# Editing a minibinder against a NusG-like domain

The target was a NusG-like N-terminal domain-containing protein from Gammaproteobacteria.

Target sequence: MTWYDLQHKPAQGDRALAHLQNQDVDCFYPKVQVEKIKSGKRAQKLEPLFRGYMFVNLEQTDPNWAKIRSTRGVLRVVSFANKPAAISDEIIQHVKDSLNAITQQGGLKHGEAVQMSEGAFEGINAVFQAYDGEERAIVLISFMQKHQRVKVPVSAIKR

Starting binder: MSPEEIIRRLEELRRRAERGEGPEETAEEYHELIEEAVRVGVPPEEVIKAMGALFDFLDYLASQ

A model of the two together, with the target as the first chain:
């Protein structure tokens, strides 16, 4: 089994995915939550990580490239010198691990508003600066009209 | 090759692609460099960024 890269037709990624899956093709079409502003309100939408592209895992002895290329919603197979480009399992795993890490951690960005959820500053608003290793974060807290950089446990802050 | 050198090479290839220099060879070299980046431990977020840039470049080539 080897991973390969397919380009799907514009706006037909889900169509290509469904038809490939109906052929029992093992597919990976990575998507991420994206925050968008719609009508002045924040909204969450699930968008493809790589617009226009998805991955398929095929038997190396499976010569049916014509069937793959003719699948509804599929535009072409990514190829160099007329050979489909193999994608290493390690790359596929990196993509999967990155999506899981984002989902599990809820990754904070520099300048993002947070609130202290425990400790001496419980209930006070702060500005996220950076992570300090895996378990702590640096936040900027306004206290008595002064800004202070404080190291706190990651568990002590919430969005 | 070190992860920092690979990242620098990826940025150089991206700039070459934006200038239209050696399009097919540049795409293949970019793909191979992404595979090497994984082998030497380049952070996953840089690998994903590089993959996105490769796909943008493939879209450009297809439009020529």
């Amino acid at each position: 089994m080897t991973w390969y890269d397919l380009q799907h037709k514009p706006a037909q990624g889900d169509r290509a995915l469904a038809h490939l899956q109906n052929q029992d093709v093992d597919c990976f079409y990575p998507k991420v939550q994206v925050e968008k502003i719609k009508s002045g309100k924040r909204a969450q939408k699930l968008e493809p990580l790589f617009r226009g592209y998805m991955f398929v895992n095929l038997e190396q002895t499976d010569p049916n490239w014509a069937k793959i290329r003719s699948t509804r919603g599929v535009l072409r197979v990514v190829s160099f010198a007329n050979k489909p480009a193999a994608i290493s399992d390690e790359i596929i795993q990196h993509v999967k691990d990155s999506l899981n890490a984002i989902t599990q951690q809820g990754g904070l960005k520099h300048g993002e508003a947070v609130q202290m959820s425990e400790g001496a500053f419980e209930g006070i608003n702060a500005v996220f600066q950076a992570y300090d290793g895996e378990e702590r974060a640096i936040v900027l807290i306004s206290f008595m009209q002064k800004h202070q950089r404080v190291k706190v446990p990651v568990s002590a802050i919430k969005r | 090759m070190s992860p920092e050198e690979i990242i620098r090479r990826l940025e150089e290839l991206r700039r070459r692609a934006e200038r239209g220099e050696g399009p097919e060879e540049t795409a293949e070299e970019y793909h191979e460099l992404i595979e090497e980046a994984v082998r030497v431990g380049v952070p996953p977020e840089e690998v994903i960024k590089a993959m996105g840039a490769l796909f943008d470049f493939l879209d450009y080539l297809a439009s020529q």

Every structure and binding outcome here was computed, not measured.

## Helices 2 and 3 of the binder

The first variant changed phenylalanine 55 to tyrosine and alanine 62 to glutamate. The binder's Phe55 had rested on the target's Asp5, Phe50, Tyr53 and Phe55, while Ala62 had no lasting contact. When these edits were applied, predicted binding strengthened, and the variant became the parent sequence. In a shifted pose, Tyr55 hydrogen-bonded to the target's Asp5 and Glu62 to its Gln7. Both edits plausibly supplied partners for polar groups.

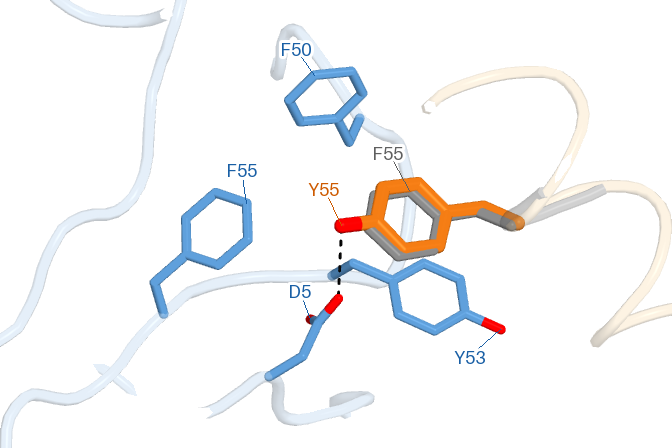
Phenylalanine 55 to tyrosine, with the old side chain gray, the new one orange, and target Asp5, Phe50, Tyr53 and Phe55 blue. These views use one predicted model apiece and draw its polar contacts as dashes; the text counts only contacts that most of the models share.

Next came valine 38 to alanine, lysine 49 to glutamate and glycine 52 to asparagine. Val38 had touched the target's Glu90, Ile91 and His94, Gly52 had grazed its Phe50, and Lys49 had no steady partner. Carrying these edits, the binder was predicted to bind better, and all were kept. Asn52 settled on the target's Phe50, and the binder's Val42 backbone hydrogen-bonded to target His94. The smaller alanine may have allowed the accompanying shift in pose.

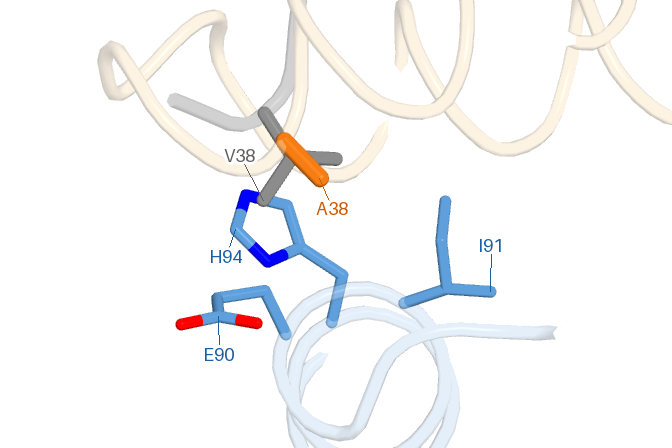
Valine 38 to alanine beside target Glu90, Ile91 and His94.

Another variant combined glutamate 28 to isoleucine, valine 47 to threonine and methionine 51 to phenylalanine. On the target, Glu28 had touched Phe80, Val47 had met His94, and Met51 had nestled among Phe50, Phe55, Ile91 and Val95. Following these edits, predicted binding fell sharply. Thr47 hydrogen-bonded to the target's His94, but Phe51 retained only target Phe50 and Ile91. A rigid ring may fit this hydrophobic patch less well than flexible methionine.

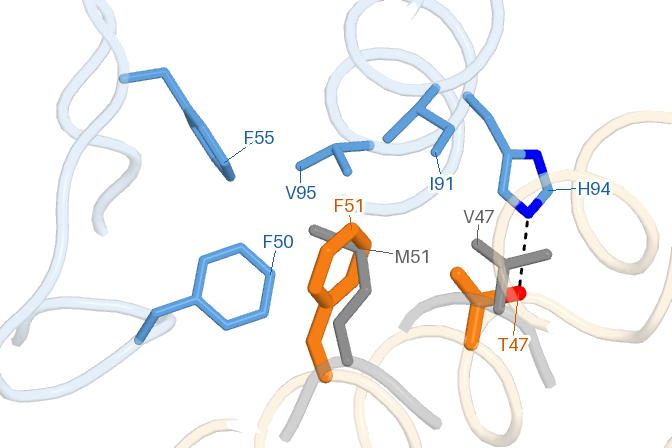
Methionine 51 to phenylalanine and valine 47 to threonine, with target Phe50, Phe55, Ile91, His94 and Val95.

Glutamate 45 to leucine was paired with isoleucine 48 to threonine. Glu45 had lacked stable contacts, whereas Ile48 had touched the target's Leu49, Phe50 and Val95. The computed result: binding stayed about level, and the parent sequence stood. Leu45 reached the target's Ser98, Ile102 and Ala130, while Thr48 traded target Val95 for a hydrogen bond to Ser98. Gains and losses may have cancelled.

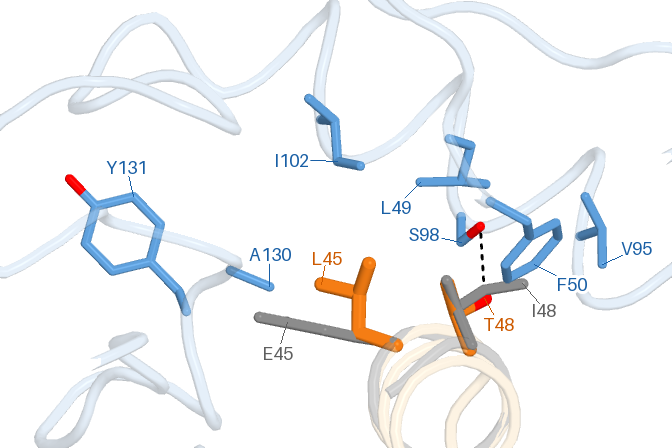
Isoleucine 48 to threonine and glutamate 45 to leucine near target Phe50, Val95, Ser98 and Ile102, with the old binder overlaid on the new pose.

The next edits were alanine 38 to glycine and leucine 58 to phenylalanine. Ala38 had sat against the target's Glu90 and Ile91, and Leu58 had brushed its Tyr53, Arg76, Val78 and Phe80. When both were applied, modelled binding weakened greatly. Phe58 met the target's Phe80, but the pose moved, Gly38 made only faint contact, and Asp59 lost its hydrogen bond to target Gln7. Glycine may have loosened the helix, or the ring displaced it.

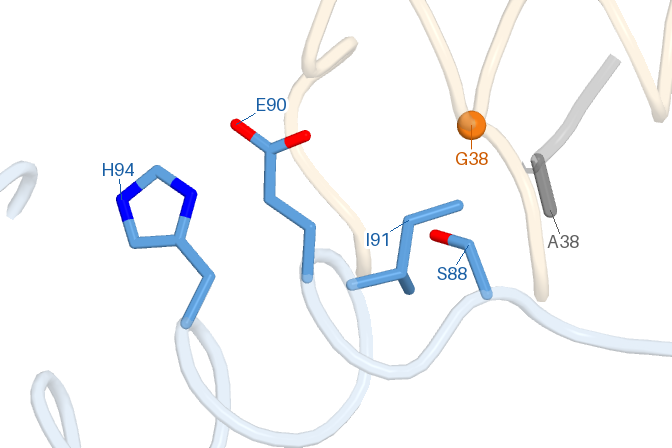
Alanine 38 to glycine near target Ser88, Glu90, Ile91 and His94.

## Around the target's Phe80 and Ile91

Leucine 54 to tyrosine and leucine 61 to isoleucine altered residues with no regular target contact. Carrying them, the binder was expected to bind much like the parent sequence, and neither was kept. Tyr54 reached the target's Phe80 and Leu58 settled onto its Tyr53 and Val78, so extra packing did not guarantee a gain.

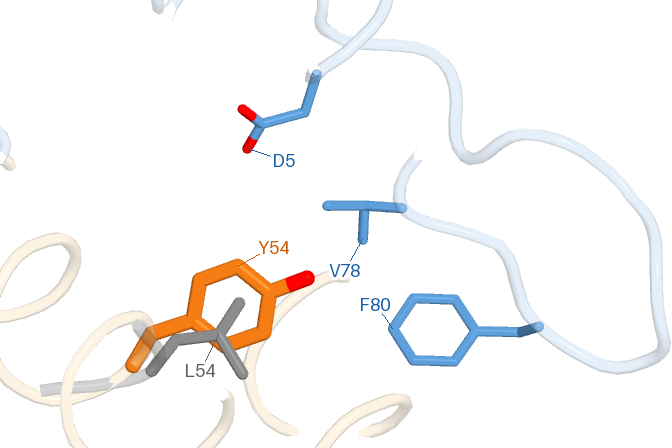
Leucine 54 to tyrosine with target Asp5, Val78 and Phe80.

Alanine 27 to valine, valine 47 to alanine and leucine 58 to asparagine came together. Ala27 had touched the target's Phe80 and Val47 its His94, while Leu58 had lain loosely near its Val78. Following these edits, predicted binding dropped steeply, and no reliable pose emerged. Removing hydrophobic bulk at binder positions 47 and 58 may have undermined packing.

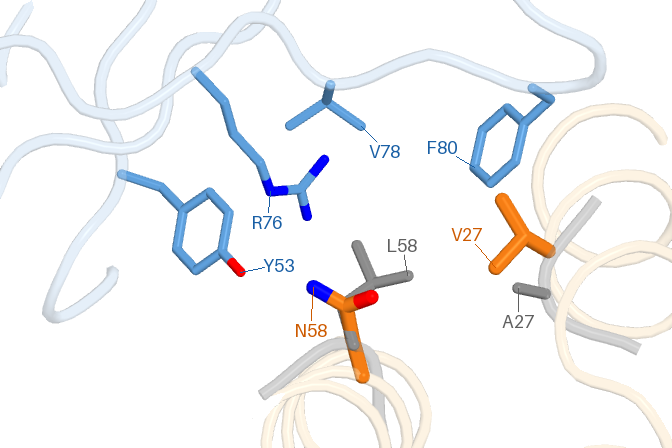
Leucine 58 to asparagine and alanine 27 to valine, placed on the earlier pose beside target Tyr53, Arg76, Val78 and Phe80.

Glutamate 28 to aspartate accompanied isoleucine 34 to leucine. Glu28 had leaned on the target's Phe80, and Ile34 had skimmed its Ile91. The prediction: far weaker binding. The complex could not be modelled with confidence, and the old contacts did not explain so large an effect from conservative edits.

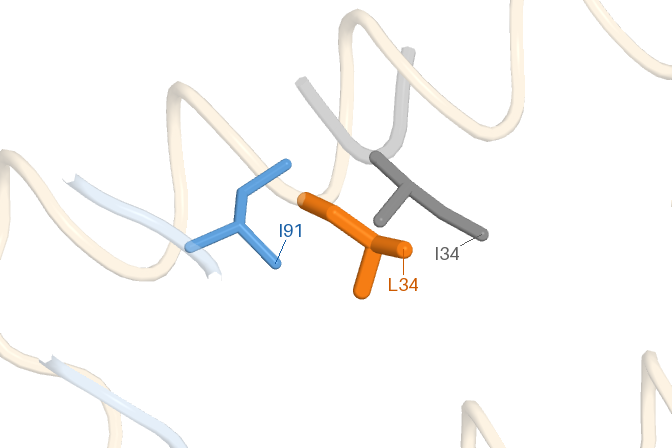
Isoleucine 34 to leucine beside target Ile91.

## Along the target's Ser88 and Glu90

Leucine 33 to valine was combined with arginine 39 to lysine. Leu33 had no steady partner, and Arg39 had only grazed the target's Glu90. When these edits were applied, computed binding strengthened, giving a new parent sequence. Lys39 lay against the target's Glu90, and Glu35 gained contact with its Ile87. Lysine may have fitted better beside the acid, although Val33 could have contributed indirectly.

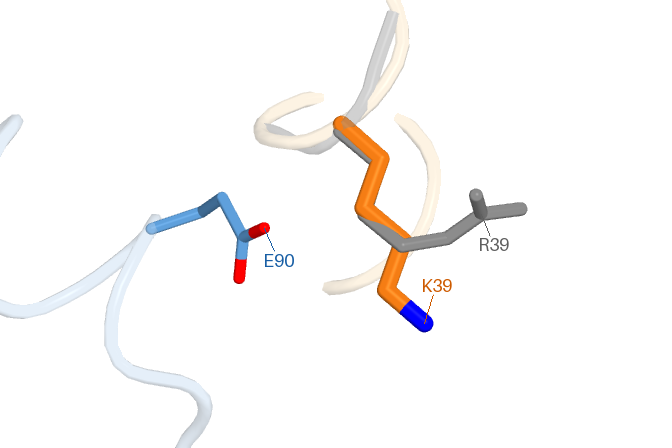
Arginine 39 to lysine beside target Glu90.

Then came glutamate 35 to histidine and glutamate 45 to valine. Glu35 had hydrogen-bonded to the backbone and side chain of the target's Ser88, while Glu45 had brushed its Ser98. Carrying both edits, the binder was predicted to bind about as well as the parent sequence, which was retained. His35 hydrogen-bonded to the target backbone at Ala86 and Ser88, apparently a fair substitute, and Val45 made little contact.

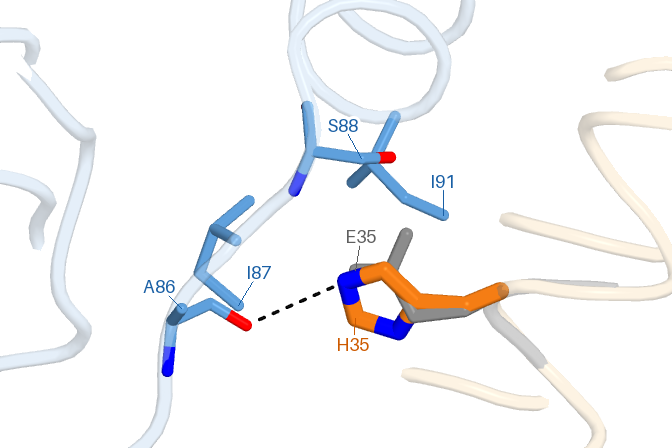
Glutamate 35 to histidine near target Ala86, Ile87, Ser88 and Ile91, with the old binder overlaid on the new pose.

## The target's Phe50 patch and neighboring strands

One variant joined isoleucine 34 to tyrosine, tyrosine 55 to phenylalanine and aspartate 59 to asparagine. Ile34 had lightly touched the target's Ile91, while Tyr55 had hydrogen-bonded to its Asp5 and Asp59 to its Gln7 and Tyr53. Following these edits, predicted binding was greatly reduced, with no dependable pose. Losing the hydroxyl and the charge may have disrupted these bonds, but the bulky Tyr34 was also suspect.

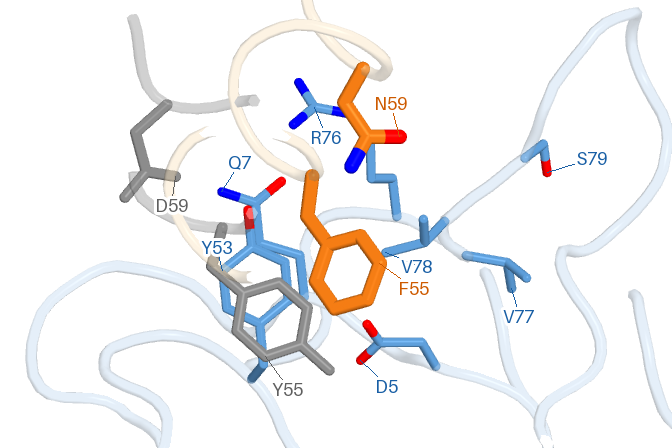
Tyrosine 55 to phenylalanine and aspartate 59 to asparagine, with target Asp5, Gln7 and Tyr53.

Isoleucine 34 to methionine came with lysine 39 to phenylalanine and methionine 51 to lysine. On the target, Ile34 had grazed Ile91, Lys39 had met Glu90, and Met51 had contacted Phe50, Phe55 and Ile91. The modelled outcome: much weaker binding. No convincing complex formed, possibly because Lys51 would bury a charge among hydrophobic side chains.

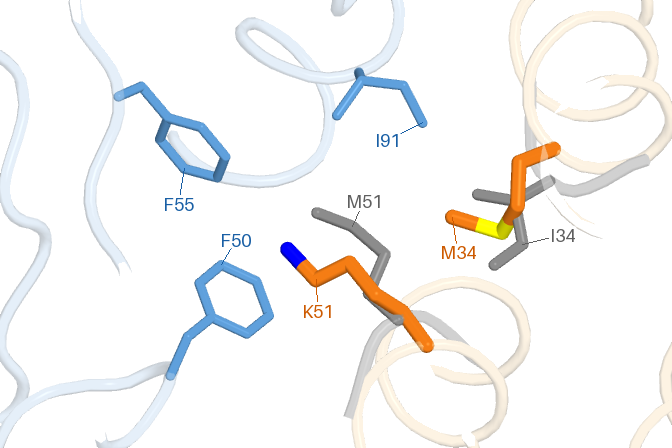
Methionine 51 to lysine and isoleucine 34 to methionine, placed on the earlier pose beside target Phe50, Phe55 and Ile91.

## The target's long helix and His110 loop

Glutamate 45 to leucine and isoleucine 48 to threonine returned, now alongside Val33 and Lys39. Glu45 had skimmed the target's Ser98, and Ile48 had touched its Leu49, Phe50, Val95 and Ser98. When the pair was applied here, predicted binding strengthened, and both edits entered the parent sequence. Leu45 covered the target's Ser98, Ala101 and Ile102, and this time Thr48 kept target Val95. That fit may explain the gain, suggesting that an edit's value depends on the surrounding sequence.

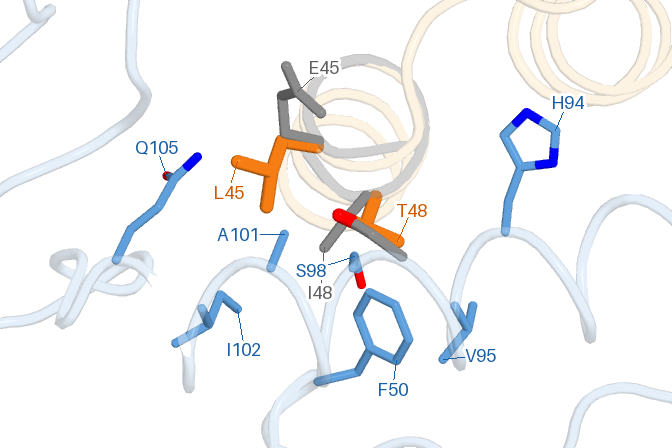
Isoleucine 48 to threonine and glutamate 45 to leucine near target Phe50, Val95, Ser98, Ala101 and Ile102, with the old binder overlaid on the new pose.

Glutamate 28 to valine, alanine 38 to leucine and asparagine 52 to tyrosine followed. On the target, Glu28 had touched Phe80, Ala38 had met Glu90, Ile91 and His94, and Asn52 had hydrogen-bonded to the Leu49 backbone. Carrying these edits, the binder was predicted to bind worse. The new residues kept those partners, but Lys39 lost the target's Glu90, and Val42 and Pro44 lost its His94. The larger Leu38 may have pushed its neighbors away.

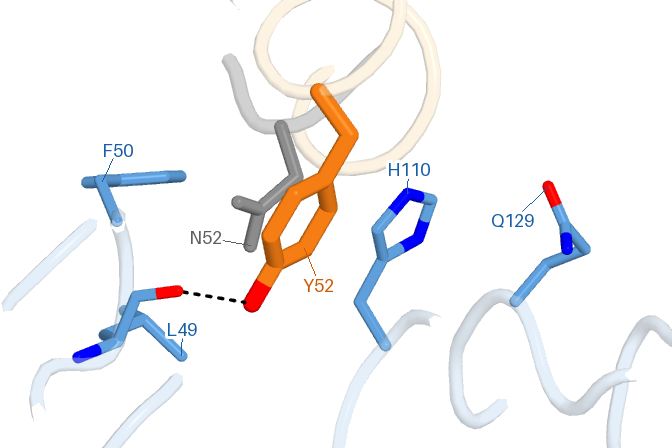
Asparagine 52 to tyrosine with target Leu49, Phe50, His110 and Gln129.

Glutamate 35 to aspartate was tried with leucine 45 to tyrosine. Glu35 had hydrogen-bonded to the target's Ser88, and Leu45 had covered its Ser98, Ala101 and Ile102. Following these edits, computed binding was reduced. Asp35 kept its bonds, but Tyr45 moved to the target's Ala130, and the binder's His31 and Asn52 lost hydrogen bonds to the target backbone. The ring perhaps fitted leucine's site poorly.

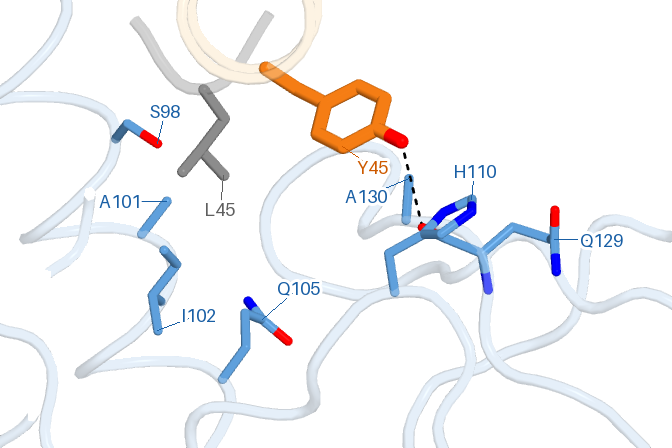
Leucine 45 to tyrosine near target Ser98, Ala101, Ile102 and Ala130.

Glutamate 18 to aspartate was paired with alanine 38 to lysine. Glu18 had formed a salt bridge with the target's Arg149, and Ala38 had faced its Glu90, Ile91 and His94. The prediction: a large loss of binding. No trustworthy pose remained; lysine may have crowded the site, or aspartate fallen short of the arginine.

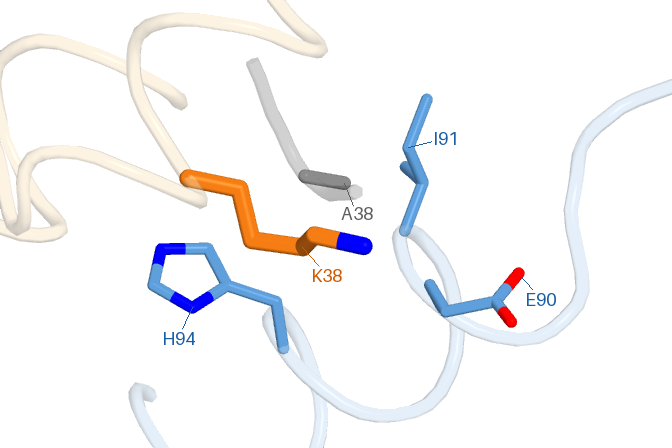
Alanine 38 to lysine beside target Glu90, Ile91 and His94.

Alanine 38 to methionine came with asparagine 52 to glutamine and aspartate 56 to glutamate. Ala38 had occupied that same site, Asn52 had touched the target's Leu49, Phe50 and His110, and Asp56 had hydrogen-bonded to His110. When these edits were applied, predicted binding weakened severely. Gln52 and Glu56 both lost the target's His110, while Met38 and Lys39 lost its Glu90. The longer side chains probably overshot closely spaced partners.

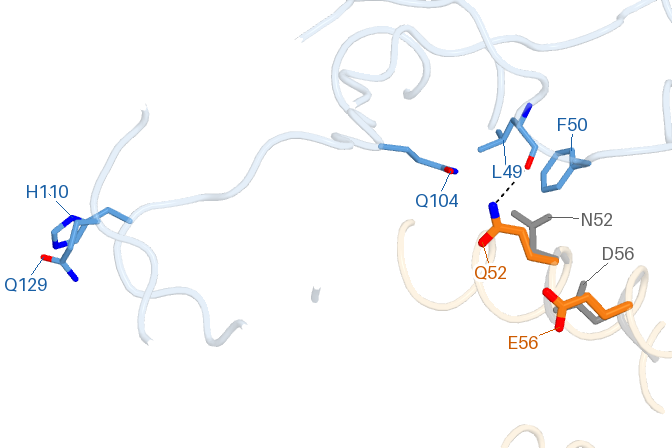
Asparagine 52 to glutamine and aspartate 56 to glutamate, with target Leu49, Phe50 and His110.

## The whole interface

The best design was the parent sequence that acquired Leu45 and Thr48. It had a confidently modelled interface and was predicted to bind far better than the starting binder.

Final binder: MSPEEIIRRLEELRRRAERGEGPEETAEEYHEVIEEAAKVGVPPLEVTEAMNALYDFLDYLESQ

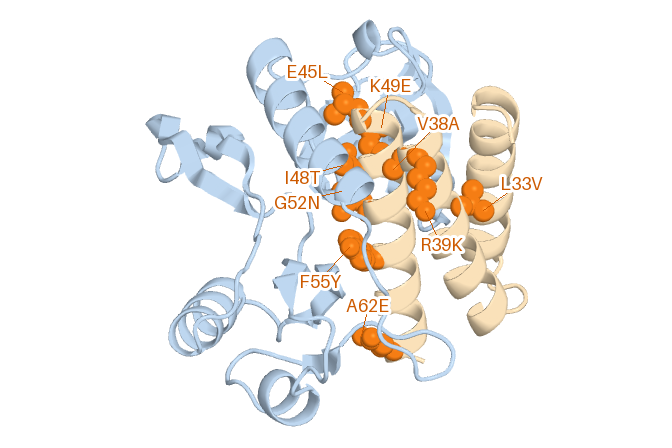
The final complex, with the target pale blue, the binder pale orange, and side chains that differ from the start as orange spheres.

Because edits always came in groups, individual preferences remained inferences. The predictions favored flexible, hydrophobic Met51 against the target's Phe50, Phe55, Ile91 and Val95, with Leu45 and Thr48 along its long helix. They favored small Ala38 near the target's Ile91, and Lys39 beside its Glu90.

Around this core, the models favored polar side chains of matching reach: Tyr55 for the target's Asp5, Asp59 and Glu62 for its Gln7, and Asn52 and Asp56 for its His110. Glutamate or histidine at position 35 suited the target's Ser88, and Glu18 paired with its Arg149. The binder's Ala27, Glu28 and His31 covered target Phe80.

The predictions argued against glycine or long side chains at binder position 38, a ring or charge at 51, and tyrosine at 45. Every variant that replaced Glu28, Ile34 or Leu58 also fared worse, so even lightly touching residues like the last two deserved caution.